The target was a bacterial HIT family protein.

Target sequence: MAKHQDQCVICEQIRACREERHVGLIAELDSGFAVLGEHQLFRGYSVLLCKEPATELHELSASMRETYLREMSQLAEAVARVVRPHKLNYECLGNVVHHLHFHVFPRQLSDPDPKSPVWGQIPSGDALAHWKVNRERDGVLACEIAGALREVRAGK

Starting minibinder sequence: GLSPALKQILKIFLKRFQNAAELGDEENLEYAEEEFQDFLKSLDPDSEDGKAARKFFKEHFGPAKKRFEKVRAELAQ

Computed backbone of the complex, before any changes:
Amino acid sequence: MAKHQDQCVICEQIRACREERHVGLIAELDSGFAVLGEHQLFRGYSVLLCKEPATELHELSASMRETYLREMSQLAEAVARVVRPHKLNYECLGNVVHHLHFHVFPRQLSDPDPKSPVWGQIPSGDALAHWKVNRERDGVLACEIAGALREVRAGK
Amino acid sequence: GLSPALKQILKIFLKRFQNAAELGDEENLEYAEEEFQDFLKSLDPDSEDGKAARKFFKEHFGPAKKRFEKVRAELAQ
């Protein structure tokens, strides 16, 4: 099994969330931090960062695993309420960054290639930088998702 | 001339706008236009990139808007 990495970008993002300096922070949950994804090419792309440095779902206790998966689904529902996508893609790959994290990608029929996986559609780094998450542009979106997430978690 | 990165950015914006127009999807059409206008504002209007991006917008977004109106009229039938 792949091991947790010494220079883990998820651990750094968690530190940024705890220090209130993560530009995409949506909310702290019991199992993790909900954040906007690093690039907003797909509007509302979000990630649930796992607080525990686990590399697989089965390394979490049963209780934490259930909480993590429930919170991922709650984040996805909140994203859908705000963005109103045609479809959500739920992805937990971890081949490059081993620390457990779930991607939630909103997909629109108006996207250039709505039926193909997102990863083959990411433009080169220079073009992608245009969509890099930042507080000025994306702060309202993060706040809207956070509000929807509070409602979802309250059963509303 | 457009830099390779600017070409990729402009093509993505245009394709989203054209697809929203073809679908008659007003919400995504408006969002795509707003994002592109914000992108244009981020460019120095006197730079080569700023001039090229504004020319690209003028050449392509008008026809797509006309297509949207036609599609909406057809859907209302």

All structures and binding outcomes described here were predicted by computation, and none was measured in an assay.

The first candidate, N19Q/N28T, was predicted to lose much of its affinity for the target. In the binder's first helix, N19 had hydrogen-bonded to the backbone of target loop residues S110 and D111, while N28, in the second helix, had only grazed target Q108 and S110. The variant could not be placed reliably on the target. Glutamine's extra carbon may have moved the amide out of register with the loop, although N28T could also have been responsible. The starting design remained the parent sequence.

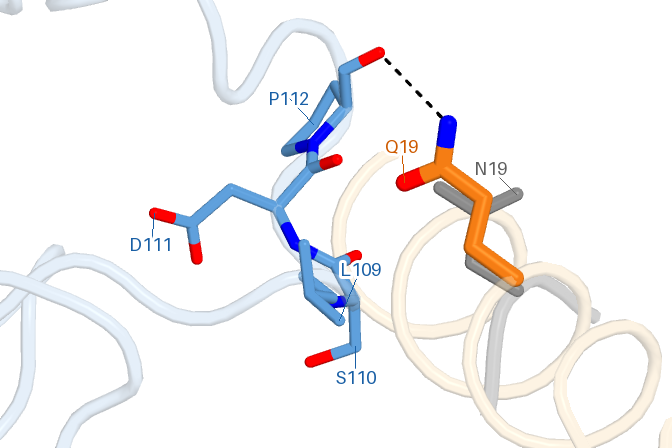
N19Q near target L109, S110, D111 and P112, with the old side chain in gray, the new one in orange and target residues in blue. Dashes in these pictures mark polar contacts in a single prediction; the description keeps to bonds found in a majority of the models.

Per the model, I9L/N28I probably lowered affinity sharply. Binder I9, in the first helix, had rested against A127, H130 and W131 on a target helix. Leucine kept its greasy character but moved the branch point, while isoleucine at 28 put a nonpolar group near polar target residues. No dependable binding arrangement emerged to show which change mattered, and both were discarded.

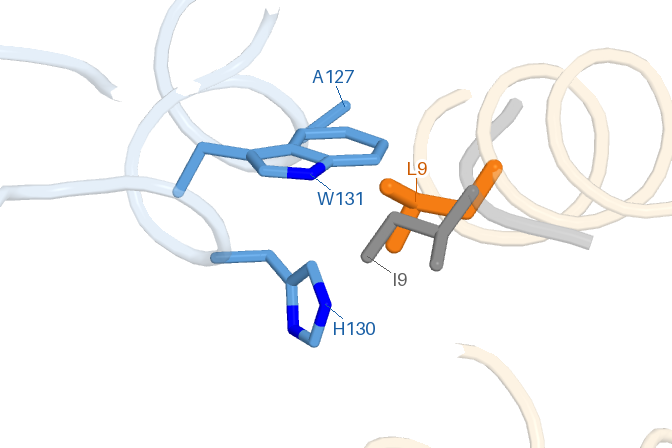
I9L beside target A127, H130 and W131.

Computationally, the binder carrying L23R bound less well than the parent sequence. Near the end of the first helix, binder L23 had lain against target L109 and S110, whereas arginine reached only L109. A long, charged side chain may have been a poor partner for the target's leucine, and the replacement was dropped.

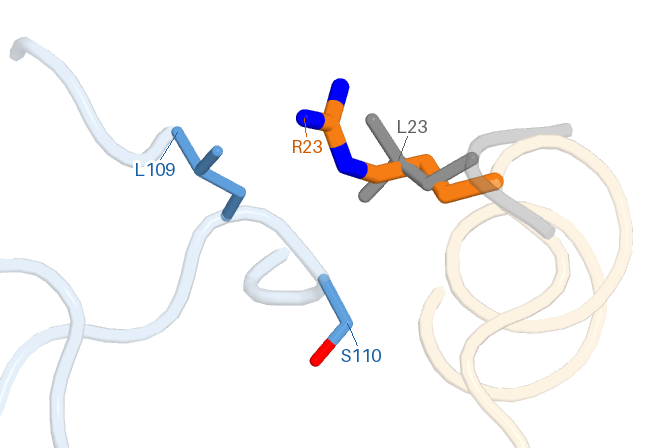
L23R next to target L109 and S110.

When I9L/E27K was introduced into the parent sequence, predicted binding declined. Binder L9 touched the same three target residues as isoleucine had. In the second helix, however, E27 had formed a salt bridge with target R84, and lysine found no lasting partner. Reversing a charge that faced an arginine was the likelier cause, though the pairing left I9L under suspicion too. Neither was kept.

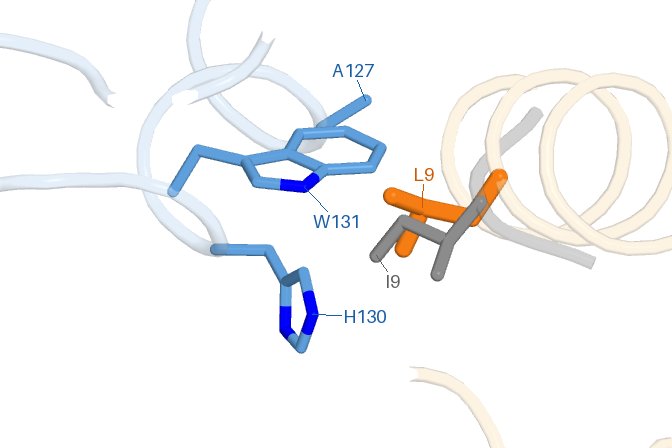
I9L with target residues A127, H130 and W131.

The I9Y variant was expected to lose affinity. Tyrosine at binder position 9 still met target H130 and W131 but no longer touched A127. The large, flat ring presumably could not settle against the small alanine as a branched aliphatic group did, so isoleucine stayed.

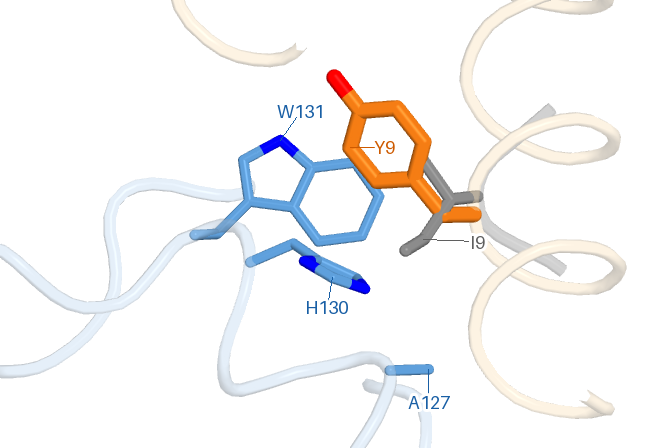
I9Y facing target A127, H130 and W131.

According to the model, L23M probably weakened binding. Methionine touched target L109 and S110 just as the binder's leucine had, so the contacts did not explain the decline. Like arginine, it was long and flexible, and may have cost more to hold in place. The parent sequence was unchanged.

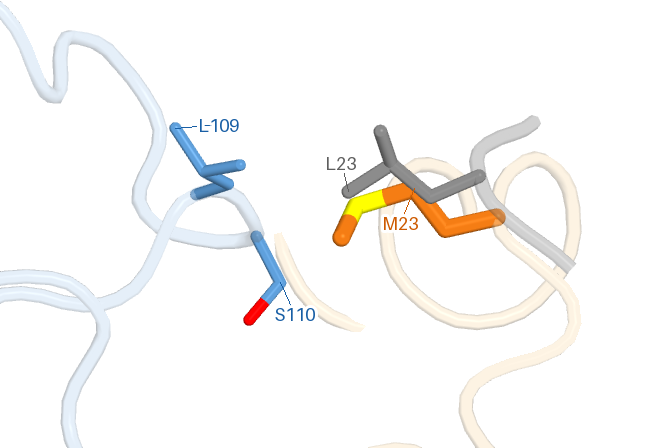
L23M alongside target L109 and S110.

In the computed complex, the binder carrying L23H/F39L bound more favorably than the parent sequence. Binder H23 leaned on target L109 alone, and L39, in the second helix, kept the contact with target H130 that phenylalanine had made. Elsewhere, binder Q8 gained contact with target P123, R16 stopped nestling against target L41 and P112, and N19 lost its hydrogen bond to the S110 backbone.

These shifts offered no clear reason for the gain, and neither replacement could take the credit alone. They did show that losing touch with target S110 from position 23 was compatible with better predicted binding. Both replacements entered the parent sequence.

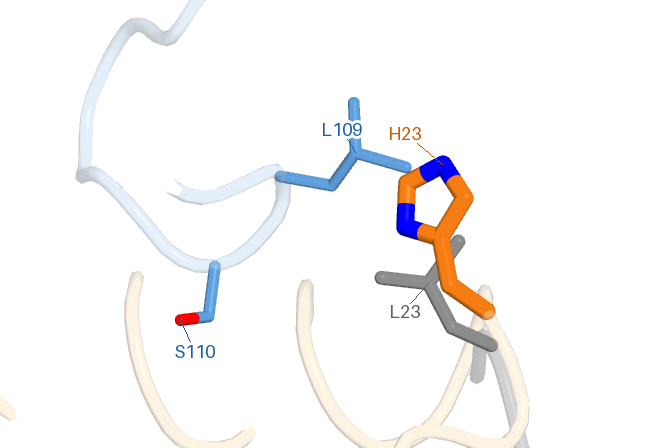
L23H close to target L109 and S110.

With R16W introduced, modelled binding fell. Binder R16, in the first helix, had donated a hydrogen bond to the backbone of target L41, whereas tryptophan lay against target S110 instead. The rigid indole probably lacked arginine's reach toward that loop, and arginine was retained.

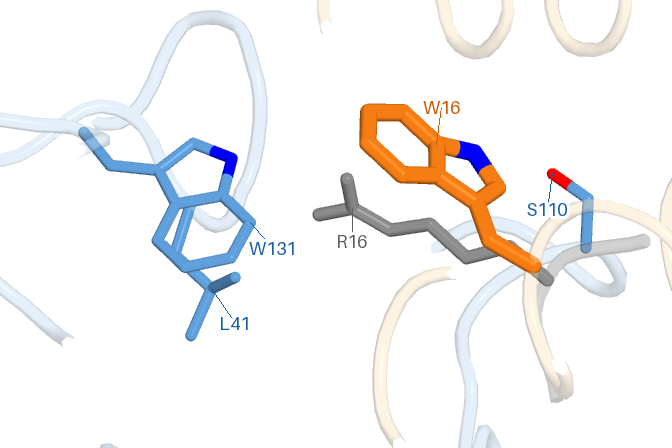
R16W among target L41, S110 and W131.

The I12L/F13L variant was predicted to give up affinity. In the middle of the first helix, binder I12 had fitted among target L41, P123 and W131, and leucine exchanged L41 for P112. Binder F13 had pressed against W131, which the smaller leucine scarcely reached. R16 regained contact with target L41, but the pair was rejected. Poorer coverage of the tryptophan or an altered fit at 12 could have been the cause, since equally hydrophobic residues need not fill the same space.

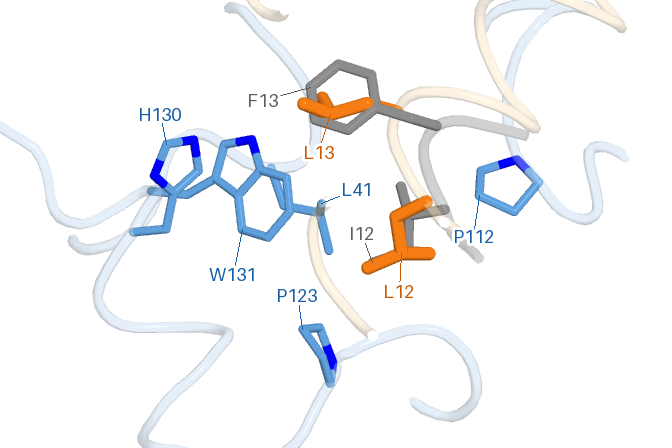
I12L and F13L with target L41, P112, P123, H130 and W131.

Per the model, A5E probably made little difference to affinity. Early in the first helix, glutamate kept the binder alanine's contacts with target D126 and A127, but brought its negative charge close to that of D126. Solvent may have softened the repulsion at this edge of the interface. With no clear gain, alanine stayed.

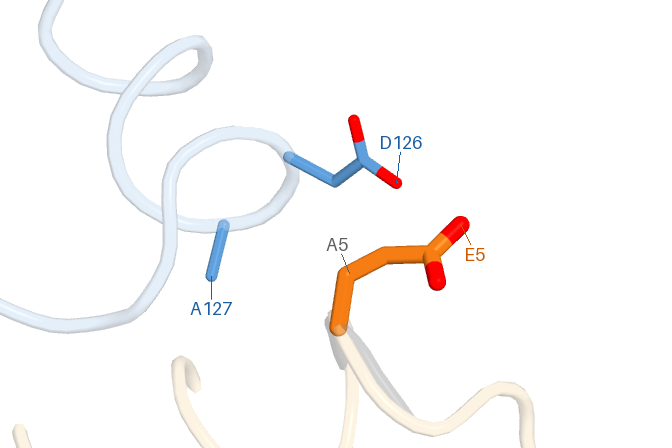
A5E beside target D126 and A127.

Computationally, the binder carrying I9Y/L39F bound far less well than the parent sequence. Binder Y9 again missed target A127, and the restored F39 touched target H130 as leucine had. Although R16 picked up contact with target L41, binder Q8 lost both hydrogen bonds to target S124, and E27 lost its salt bridge with target R84. Losses so far apart suggested that the whole binder had shifted. Tyrosine had already been unfavorable alone, but the share due to L39F was unclear. Both were set aside.

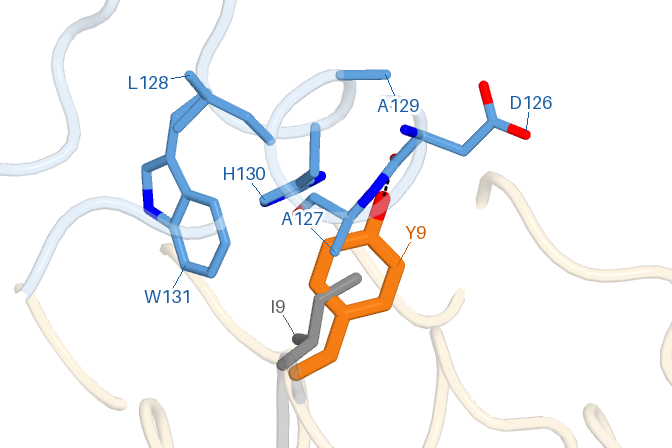
I9Y against the target stretch from D126 to W131.

When Q8E/N28Q was introduced, predicted binding improved. In the first helix, binder E8 preserved the hydrogen bonds to the backbone and side chain of target S124 and the contact with A127, though it let go of P123 in this model. Binder N28 had touched only target Q108, while the longer glutamine also reached S110 and hydrogen-bonded to it. That new bond was a plausible source of the gain, but so was the carboxylate at 8, a strong acceptor for serine's donors. The two were carried forward together.

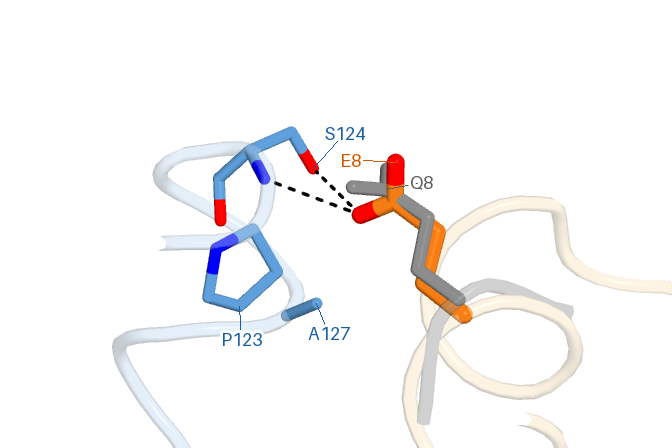
Q8E near target P123, S124 and A127.

The I9M/N19E variant was expected to suffer a large loss of affinity. Binder I9 had been in contact with target A127, H130 and W131, and N19 had touched target S110 and hydrogen-bonded to the D111 backbone. The model found no convincing placement for the variant. Methionine lacked isoleucine's compact shape, and glutamate removed an amide donor while adding negative charge near an aspartate. Either could have hurt, and neither was adopted.

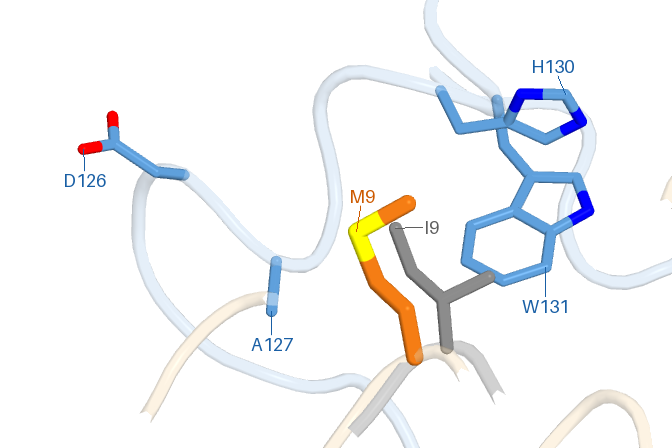
I9M with target D126, A127, H130 and W131.

By the model's estimate, A5F probably reduced affinity. Phenylalanine at binder position 5 met the same target residues as alanine, D126 and A127, so the contacts gave no direct explanation. Because glutamate had been tolerated, size alone seemed an unlikely reason, and a rigid hydrophobic ring may simply have suited this polar edge poorly. Alanine was kept.

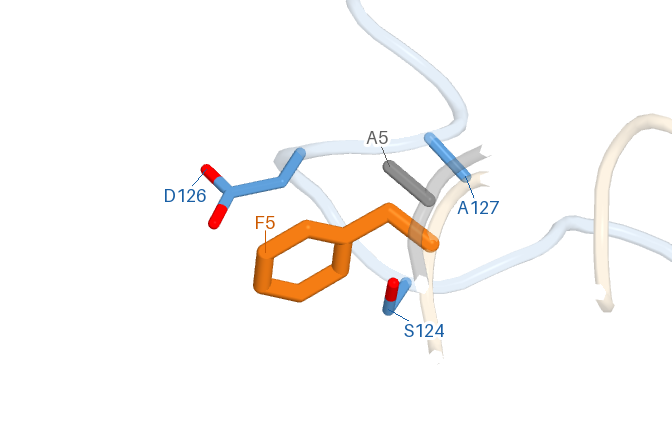
A5F next to target S124, D126 and A127.

In the calculation, the binder carrying E59K bound comparably to the parent sequence. Position 59 lay in the binder's third helix, and neither glutamate nor lysine engaged the target in any sustained way. Distance from the interface probably explained why this charge reversal mattered so little, and it was not carried forward.

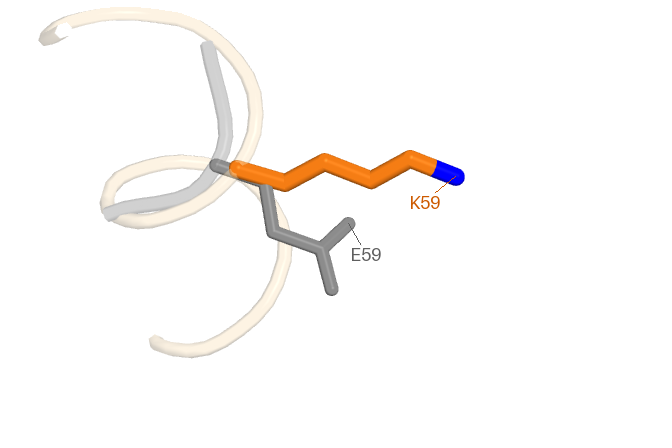
E59K, with no target residue close enough to be drawn.

Once E35D was introduced, modelled binding strengthened. In the second helix, binder E35 had only brushed target Q40 and W131, whereas aspartate hydrogen-bonded to both H130 and W131. The shorter side chain apparently held its carboxylate where the NH groups of those rings could reach it. The gain came even though binder I9 lost contact with H130 and R16 lost its hydrogen bond to the target L41 backbone. As a lone replacement, E35D could be credited directly, and it joined the parent sequence.

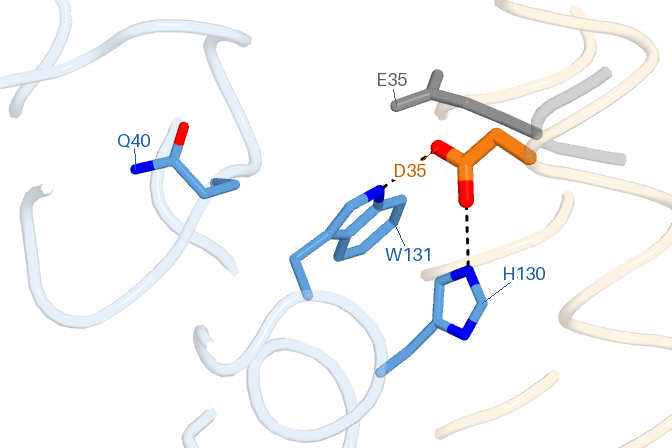
E35D with target Q40, H130 and W131.

The F13M variant was predicted to lose affinity. Methionine at binder position 13 kept the contact with target W131 and added H130. Binder I9 also recovered H130, and R16 again touched target L41 and bonded to its backbone, while E8 lost the contact with target P123 that it had in the current parent sequence. A longer list of contacts therefore did not mean better predicted binding. Together with the earlier candidate containing F13L, this suggested that W131 favored an aromatic neighbor, and phenylalanine stayed.

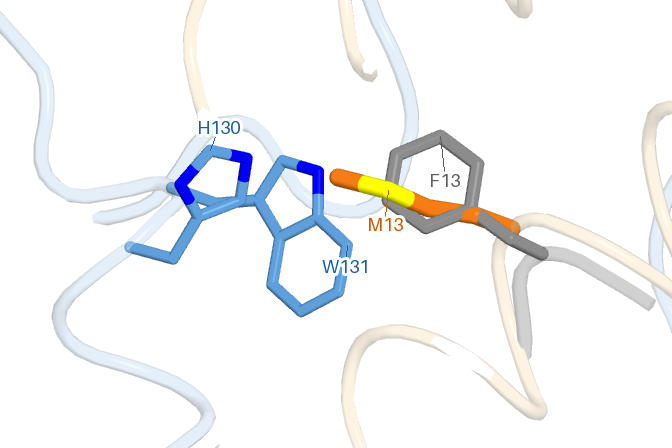
F13M facing target H130 and W131.

Per the model, K15L/Y31D probably lowered affinity greatly. Binder K15, in the first helix, had lain along target P112, and Y31, in the second, had both leaned on target R43 and hydrogen-bonded to it. The variant had no trustworthy bound position. Aspartate might seem a natural partner for arginine, but it lacked tyrosine's reach and broad face, while leucine shortened the side chain at 15 and removed its charge. The two effects could not be separated, and both replacements were rejected.

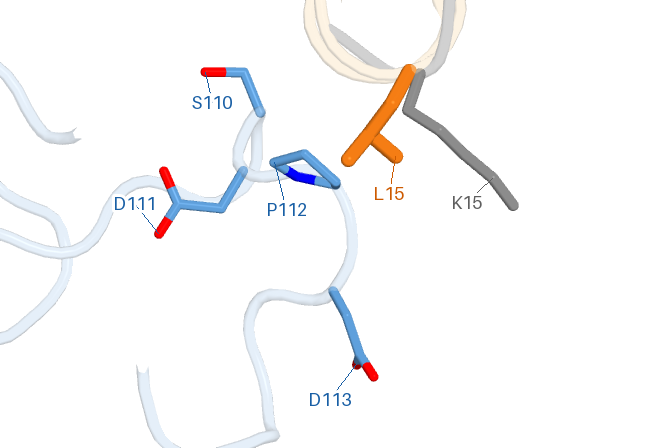
K15L near target S110, D111, P112 and D113, with the variant laid onto the earlier design's pose.

The best design overall combined Q8E, L23H, N28Q, E35D and F39L. It was predicted to bind far better than the starting design, with a confidently modelled interface.

Final sequence: GLSPALKEILKIFLKRFQNAAEHGDEEQLEYAEEDFQDLLKSLDPDSEDGKAARKFFKEHFGPAKKRFEKVRAELAQ

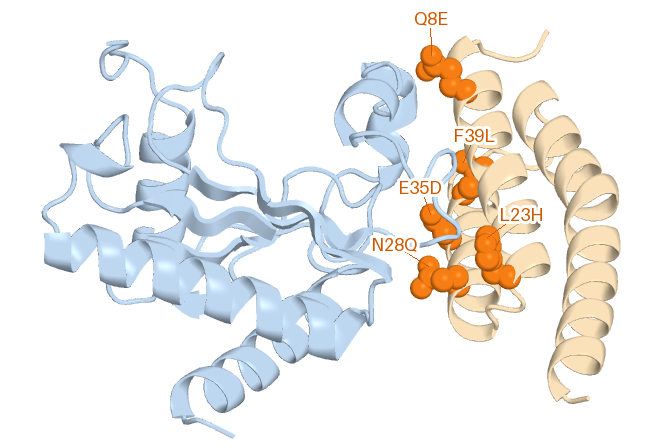
The whole final complex, with the target in pale blue, the binder in pale orange and side chains that differ from the start as orange spheres.

For this target, the predictions favored a closely fitted hydrophobic center on the binder's first helix: isoleucine at 9 against target A127 and W131, isoleucine at 12 among L41, P123 and W131, and phenylalanine at 13 against W131. From the second helix, a short carboxylate at 35 hydrogen-bonded to target H130 and W131, the only improvement traced to one replacement.

Around that center, the favored binder had glutamate at 8 for target S124, asparagine at 19 for the D111 backbone, glutamine at 28 for S110, glutamate at 27 for R84 and tyrosine at 31 for R43. Binder K15 and R16 flanked target P112, H23 met L109, and L39 met H130. Apart from R16, these choices rested wholly or partly on paired replacements, so their individual importance was less certain.

The predictions disfavored aromatic rings at binder positions 5, 9 and 16, methionine at 13, and the long, flexible arginine or methionine at 23. Candidates that altered N19, reversed the charge at 27, or replaced K15 and Y31 together also fared poorly. Glutamate at 5 and lysine at 59 were tolerated, with no clear predicted benefit.